# Fitting a helical minibinder to an acidic loop surface of L-rhamnose mutarotase

This site on L-rhamnose mutarotase from Bacteroidota poses a problem of mixed chemistry. A proline, a glycine and a methionine form a small nonpolar patch on a loop, surrounded by charged side chains, mostly carboxylates. A binder has to cover the patch while compensating the acids for any water it displaces.

Target sequence: MHKVAFRMQLKPGMKEEYERRHAAIWPELVQLLKENGIADYTIFLDEETDTLFAVQCLTGKSSQELGKTDVVQRWWKYMADIMETNTDFSPVSTPLTKVFHLD

Starting minibinder, 93 residues: SLSRRERRRLERQLRRLQRQHRRPFRQYLRVKAEYEAQQEALGGEEGEEGEREREEFEARKAVFEVEMFRLGLQMREIRRALRQDDRARAAQQ

The predicted pose of the binder on its target:
């Protein structure tokens, strides 16, 4: 198990809607994430920049192929109106370098 | 750093902007849901009617997006000022 993090960009003023959509996150998406070894998935917002910082634990398997699934593509398209996205609706995303971990 | 009165004024302005932003966004969501229902009823057929409806929706969407973006930027500016005040107060401790 190891931690990964990345940052994404929320459109200005969309904090409450982002929270609302995740409070009603699709059970199908939650199940997919769990089945693919994604745990402890936490997203922070920097309100000065509307930058989202996602941190998750991976249990052995890469989650890179999840973007090819129907569920994830539908979630991306659903969220695209409140985030900055690439042309395929995936959120513009930048991996972050882990520099420290303390148990 | 901001006086207590100045800080409370910014906090009230932020809440006002949040309320102003919420209304057009909810209207947008309603319009989007209606459009999506119309497209489902058409069974995915574009045709001239479907294309016209899509163009109309996109035009309405663009208007909402501009309004929401403008209000969102104003809220961000206030949040930055409040955070700068937080940092200034911490530095004075």
């Amino acid at each position: 198990m190891h931690k990964v993090a990345f940052r994404m960009q929320l459109k200005p003023g969309m904090k409450e809607e982002y929270e609302r959509r995740h409070a009603a996150i699709w059970p199908e998406l939650v199940q997919l994430l769990k089945e693919n070894g994604i745990a402890d998935y936490t997203i922070f917002l920097d309100e000065e920049t509307d930058t989202l910082f996602a941190v998750q634990c991976l249990t052995g398997k890469s989650s890179q192929e999840l973007g090819k699934t129907d569920v994830v593509q539908r979630w991306w398209k659903y969220m695209a109106d409140i985030m900055e996205t690439n042309t395929d609706f995936s959120p513009v995303s930048t991996p972050l370098t882990k520099v420290f971990h303390l148990d | 750093s901001l006086s207590r009165r100045e800080r409370r004024r910014l906090e009230r302005q932020l809440r006002r902007l949040q309320r102003q932003h919420r209304r057009p966004f909810r209207q947008y969501l309603r319009v989007k849901a209606e459009y999506e229902a119309q497209q489902e009823a058409l069974g995915g057929e574009e045709g001239e009617e479907g294309e016209r409806e899509r163009e109309e929706f996109e035009a309405r969407k663009a208007v909402f997006e501009v309004e929401m973006f403008r209000l969102g930027l104003q809220m961000r500016e206030i949040r930055r000022a409040l955070r700068q005040d937080d940092r200034a107060r911490a530095a004075q401790q």

All structures and binding effects here are computed, and none has been measured.

The binder starts with two helices against the site. From helix 1, His21 and Phe25 lie against target Met14, while Tyr28 and Lys32 engage target Asp81. From helix 2, Met68, Phe69, Leu73 and Met75 cover the target's Pro12–Met14 loop, and arginines 76, 79, 80, 83 and 87 face its acidic Glu47–Asp50 stretch. Each variant is built on the best design so far, the incumbent, and compared with it.

## 1. L73F/M75I

Predicted binding after L73F/M75I is far worse than that of the starting design, which stays. Binder Leu73 rests on target Pro12 and binder Met75 on target Gly13, and the variant has no reliable placement. A larger ring and a β-branched side chain may fit this loop poorly despite being nonpolar, though either could be responsible.

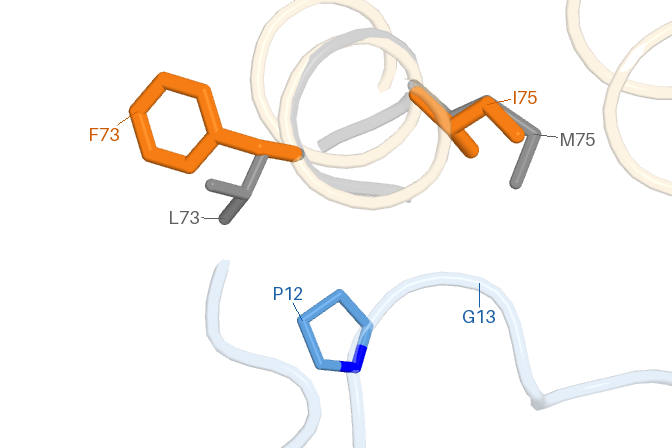
L73F/M75I beside target Pro12 and Gly13, with old side chains gray, new ones orange and target residues blue. In every panel, a dashed line is a polar contact in that particular model; only those that persist from model to model count as bonds in the text.

## 2. R76N/R79S/R80K/R83K

The binder with R76N/R79S/R80K/R83K is expected to bind far less avidly than the incumbent. Binder Arg76 and Arg79 originally form salt bridges with target Asp50 and Glu47, respectively, while binder Arg80 and Arg83 lie against target Glu48. No convincing complex emerges, plausibly because the mutations reduce both charge and hydrogen-bonding capacity opposite these acids.

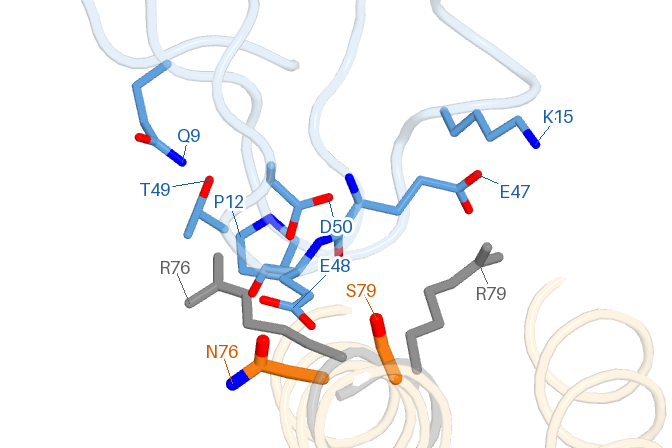
R76N and R79S, overlaid on the incumbent's pose, near target Glu47, Glu48, Thr49 and Asp50.

## 3. F25L/R83E

The F25L/R83E variant, modelled with the target, is seemingly a weaker binder. Binder Phe25 spans target Met14, Glu17 and Ile82, whereas leucine only grazes Met14. Binder Glu83 hardly reaches target Glu48, where arginine packed, and the bridge from binder Lys32 to target Asp81 disappears. New packing elsewhere apparently cannot offset the smaller side chain, the reversed charge, or both.

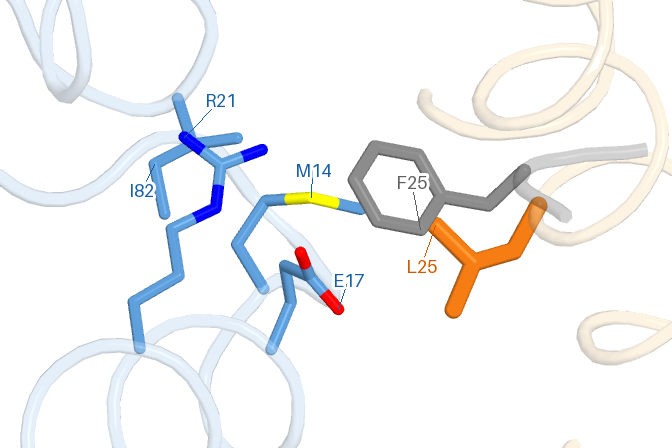
F25L among target Met14, Glu17, Arg21 and Ile82.

## 4. Y28R/K32N/F69I/R76H

Y28R/K32N/F69I/R76H seems to diminish predicted affinity sharply. The mutations replace the binder's hydrogen-bond and salt-bridge partners for target Asp81, a ring on target Pro12, and the arginine paired with target Asp50. With so much changed and no dependable model of the complex, the cause cannot be localized.

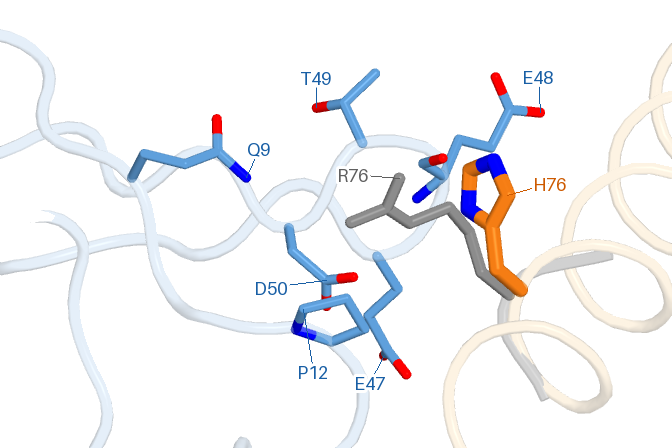
R76H, superposed on the incumbent's pose, with target Pro12, Glu48, Thr49 and Asp50.

## 5. E65Q/L73I/M75I/R79G

Computed binding after E65Q/L73I/M75I/R79G is much worse than the incumbent's, and the docking is uncertain. Binder Glu65 only brushes target Lys11, but Leu73 and Met75 cover target Pro12 and Gly13, and binder Arg79 pairs with target Glu47. Glycine and isoleucine favor helices less than the residues they replace, so helix 2 itself may suffer.

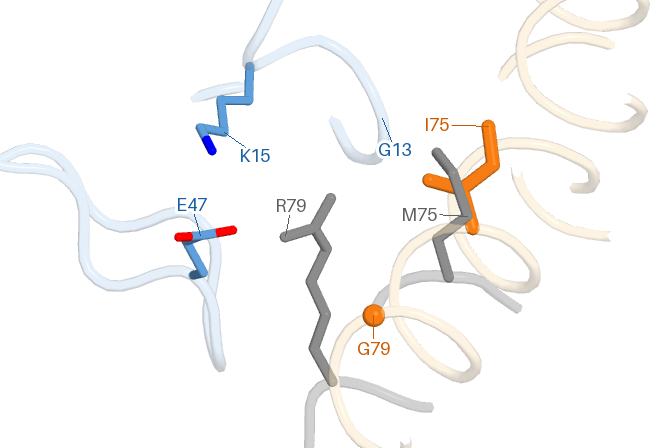
R79G and M75I near target Gly13, Lys15 and Glu47.

## 6. E51Q/Q84A

With E51Q/Q84A, the binder is predicted to bind more avidly, and it becomes the incumbent. Binder position 51 has no persistent contact before or after, and position 84 only skims target Glu48 in both. The contacts do not explain the gain, although removing a negative charge could suit an acidic site.

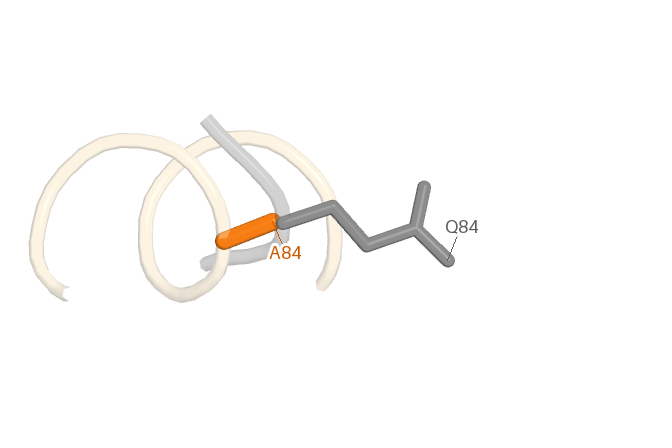
Q84A, with no target residue near enough to be drawn.

## 7. Q18Y/H21M/G72S/R76I

The modelled Q18Y/H21M/G72S/R76I variant appears a far weaker binder, with no settled orientation. In the incumbent, Gln18 hydrogen-bonds to target Glu16, His21 lies on target Met14, and Gly72 sits lightly against target Pro12 and Gly13. Isoleucine cannot reproduce binder Arg76's salt bridge to target Asp50, one plausible cost among several.

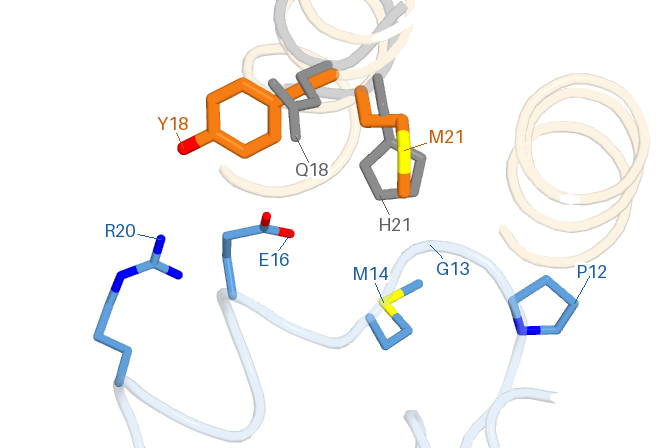
Q18Y and H21M, placed on the incumbent's pose, near target Gly13, Met14 and Glu16.

## 8. L73A/R87L

L73A/R87L seems to lower computed affinity greatly. Binder Ala73 scarcely reaches target Pro12, which leucine covered, and binder Leu87 gives up the salt bridge to target Glu48. The binder shifts, and its His21 and Phe25 lose their packing on target Met14. Binder Arg83 now bridges to target Glu48, but that is evidently insufficient.

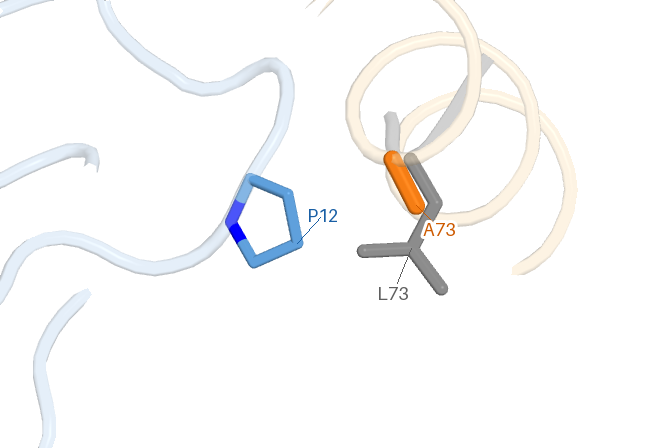
L73A opposite target Pro12.

## 9. M75T/R76T

Binding after M75T/R76T is predicted to be far poorer than the incumbent's, and no trustworthy pose results. Threonine is probably too short to replace binder Met75 against target Gly13, and it lacks the charge with which binder Arg76 holds target Asp50. Either loss could matter.

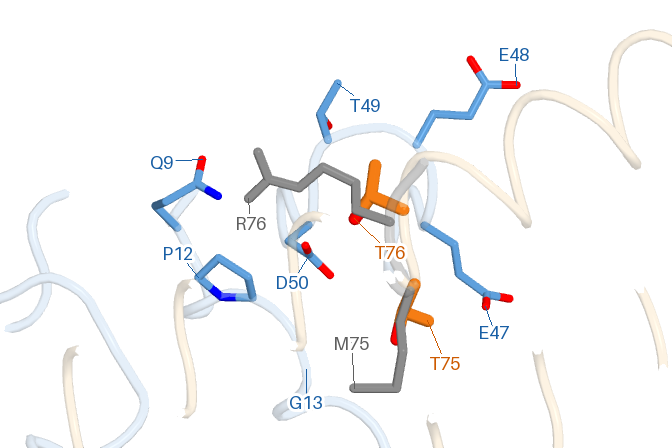
R76T and M75T, overlaid on the incumbent's pose, near target Gly13, Glu48 and Asp50.

## 10. F69I/R87P

The binder with F69I/R87P is expected to bind much less avidly. Its Ile69 still contacts target Pro12, but its Pro87 loses the bridge to target Glu48 and may distort the helix. Binder His21 and Phe25 again come off target Met14. The resemblance to variant 8 suggests that binder Arg87 helps position the whole interface, although neither variant isolates it.

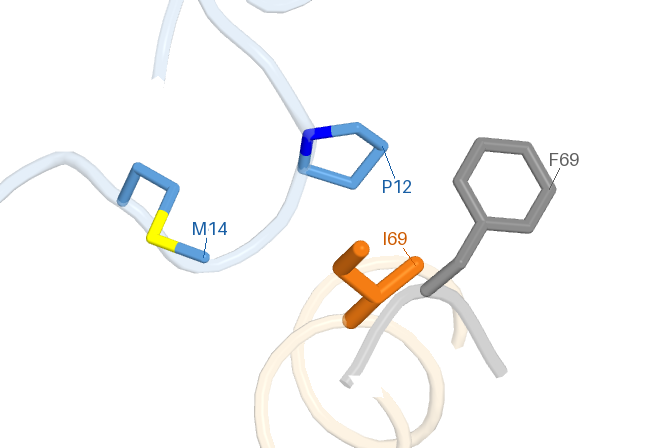
F69I beside target Pro12 and Met14.

## 11. Q18M/L29F

The Q18M/L29F variant is seemingly a much weaker binder in the modelled complex. Binder Met18 cannot keep glutamine's hydrogen bond to target Glu16. Binder Leu29 only grazes target Glu17 and Arg21, whereas Phe29 presses on target Asp81, which loses its hydrogen bond from binder Tyr28. Giving carboxylates nonpolar neighbors in place of donors is probably a poor exchange.

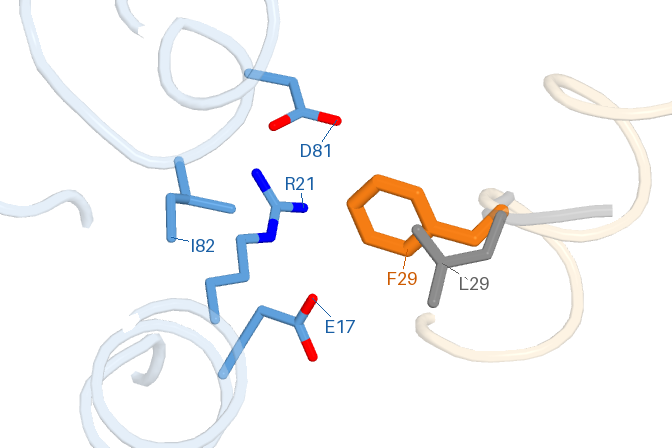
L29F among target Glu17, Arg21, Asp81 and Ile82.

## 12. H21F/F69T

H21F/F69T seems to enhance predicted affinity, and both mutations are carried forward. Binder Phe21 covers target Gly13 as well as Met14, where the incumbent's histidine covered only Met14. Binder Thr69 largely relinquishes target Pro12 and binder Phe25 leaves target Ile82, but binder Arg76 settles against target Thr49 and Asp50. A nonpolar ring may suit the flat surface at glycine, while the smaller threonine might let helix 2 adjust.

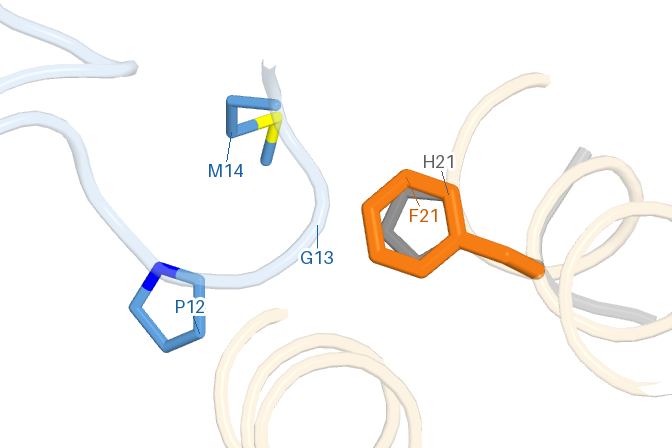
H21F against target Pro12, Gly13 and Met14.

## 13. G47S/E65D/L71I/R79I

Computed binding after G47S/E65D/L71I/R79I is better than the incumbent's, so this variant takes over. Binder positions 47 and 71 make no lasting target contact. Binder Asp65 loses a salt bridge to target Lys11, and binder Ile79 keeps packing on target Glu47 while giving up bridges to it and target Glu16.

Elsewhere, binder Arg22 pairs with target Glu16 and binder Phe25 regains target Ile82, though some other packing is lost. This mixed exchange does not clearly explain the gain, but binder Arg79 is evidently replaceable here.

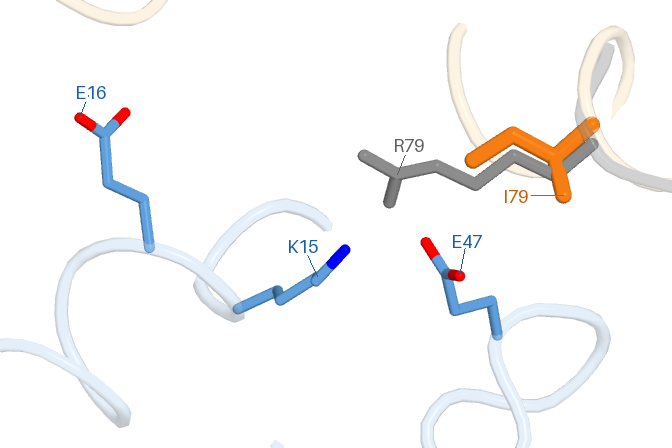
R79I near target Lys15, Glu16 and Glu47.

## 14. R22Q/L29F

With R22Q/L29F, the binder is predicted to bind less avidly. Its Gln22 loses the salt bridge to target Glu16, and its Phe29, like the leucine before, only skims target Glu17 and Arg21. Binder Phe25 also leaves target Ile82. The added bulk apparently brings little to repay the lost charge pair.

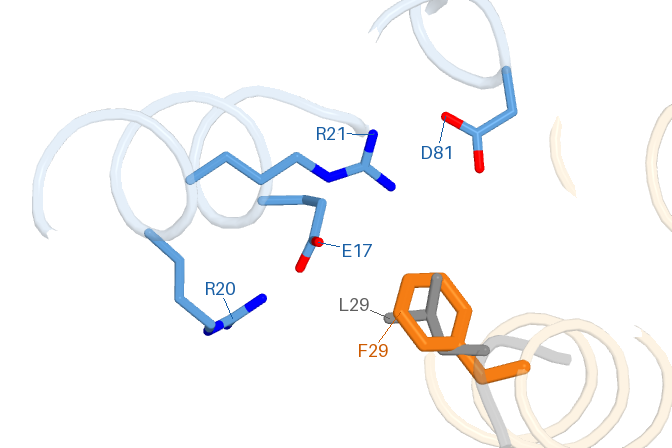
L29F with target Glu17, Arg20, Arg21 and Asp81.

## 15. Q18K/M68L

The Q18K/M68L variant, modelled on the target, is seemingly a stronger binder and becomes the incumbent. Binder Lys18 just reaches target Glu16, where glutamine no longer had a stable contact, and binder Leu68 touches target Pro12 and Met14 as lightly as methionine did. Binder Tyr28 regains packing on target Asp81, while binder Arg22 loses its bridge. Added positive charge may help, but the contacts offer no clear explanation.

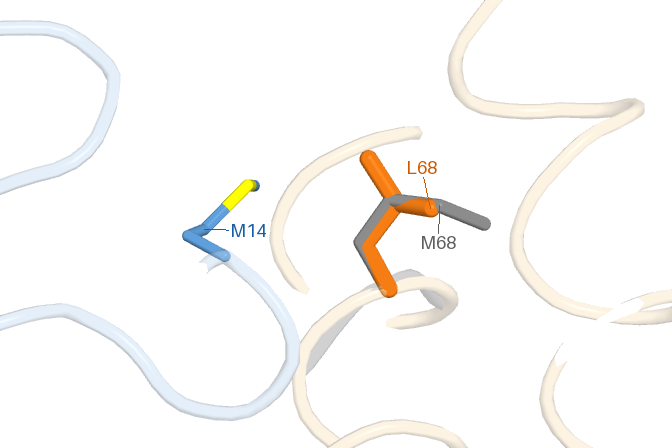
M68L beside target Met14.

## 16. Y28R/M75H

Y28R/M75H seems to reduce predicted affinity. The binder adopts a different pose, with its His75 packing on target Pro12 and hydrogen-bonding to target Asp50, whereas methionine lay on target Gly13. Binder Arg28 hardly engages target Asp81, losing tyrosine's hydrogen bond and packing. Complementary charge alone apparently does not secure a contact.

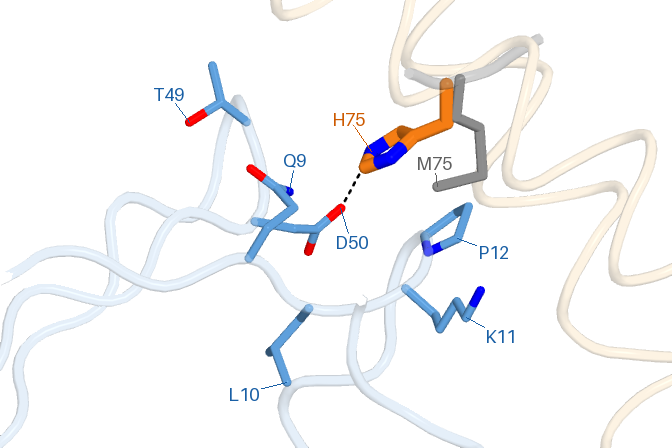
M75H, with the old binder laid onto the new pose, near target Pro12, Thr49 and Asp50.

## 17. F21T/G72L/L73W/R80K

Predicted binding after F21T/G72L/L73W/R80K is far worse than the incumbent's, with no well-defined complex. The binder loses its ring over target Gly13 and Met14 and gains considerable bulk beside target Pro12, which may crowd the loop. It also loses Arg80, a hydrogen-bond donor to the backbone of target Glu48. These effects cannot be separated.

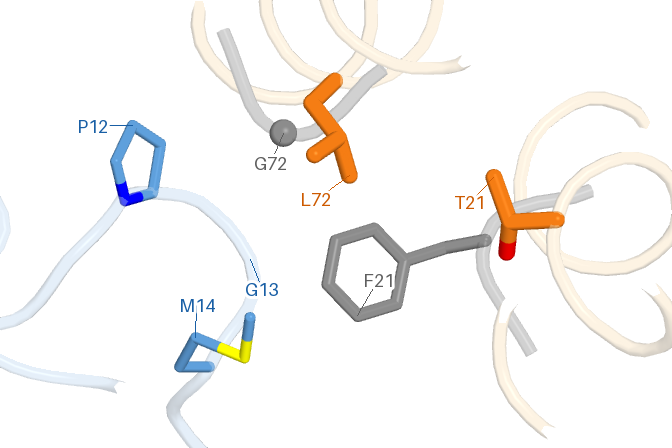
F21T and G72L, superposed on the incumbent's pose, at target Pro12, Gly13 and Met14.

## 18. F21H/Q27E/L68M/T69F

The binder with F21H/Q27E/L68M/T69F is expected to bind less avidly. Its restored Met68 and Phe69 pack on target Met14 and Pro12, respectively, but its His21 loses phenylalanine's contact with target Gly13. Binder Glu27 adds negative charge without a steady contact. More packing from positions 68 and 69 is thus no guarantee of improvement.

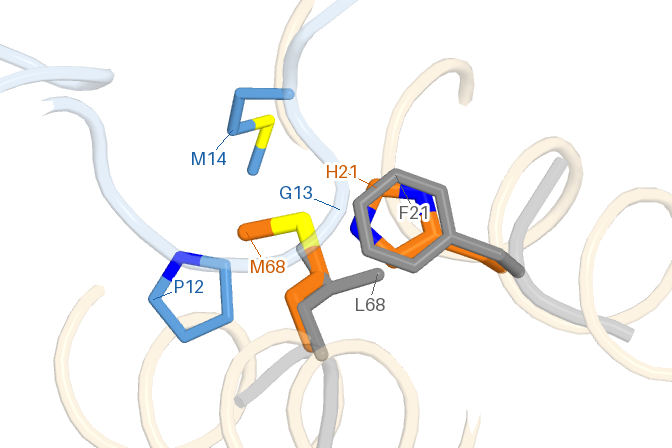
F21H and L68M around target Pro12, Gly13 and Met14.

## 19. L68V/R76K

The modelled L68V/R76K variant appears a weaker binder. Binder Val68 remains marginal at target Met14. Binder Lys76 keeps the salt bridge to target Asp50 and packing on target Glu48, but loses arginine's hydrogen bond to the target Thr49 backbone and its packing on Thr49 and Asp50. Binder Met75 also leaves target Gly13. The guanidinium probably supplies more than charge, though valine may share the blame.

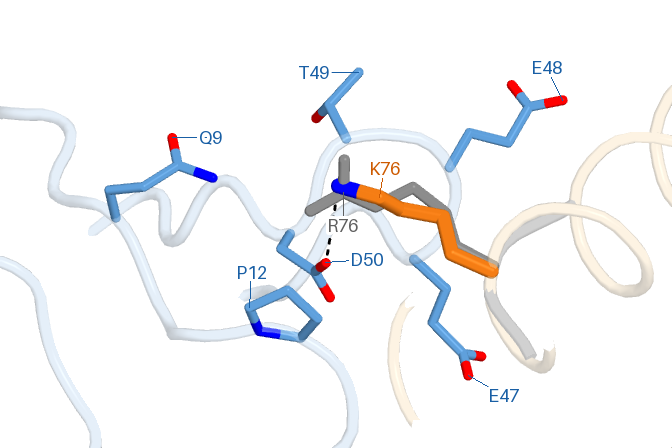
R76K facing target Glu48, Thr49 and Asp50.

## The resulting design and what the target wants

Variant 15 is the best overall, predicted to bind far better than the start through a confidently modelled interface. It carries Q18K/H21F/G47S/E51Q/E65D/M68L/F69T/L71I/R79I/Q84A.

Final sequence: SLSRRERRRLERQLRRLKRQFRRPFRQYLRVKAEYEAQQEALGGEESEEGQREREEFEARKAVFDVELTRIGLQMREIIRALRADDRARAAQQ

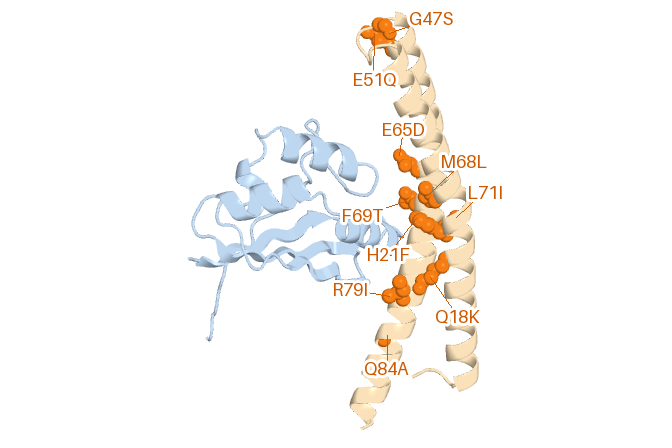
The final complex, with the target pale blue, the binder pale orange and side chains that differ from the start as orange spheres.

Every variant combines mutations, so preferences at single positions are inferences. The predictions favor close nonpolar cover of the target's Pro12–Met14 loop, with phenylalanines at binder positions 21 and 25, leucine at 73 and methionine at 75. Around it they favor well-placed polar partners: binder Tyr28 and Lys32 for target Asp81, binder Arg76 for target Asp50 and the Thr49 backbone, and binder Arg80, Arg83 and Arg87 for the target's Glu47–Glu48 pair.

Binder positions 68, 69 and 79 are more accommodating, accepting leucine, threonine and isoleucine, respectively. The predictions disfavor variants that reshape binder positions 73 or 75, shrink the rings at 21 or 25, put phenylalanine at 29, or replace Tyr28, Arg76 or Arg87. At binder position 76, they favor arginine even over lysine.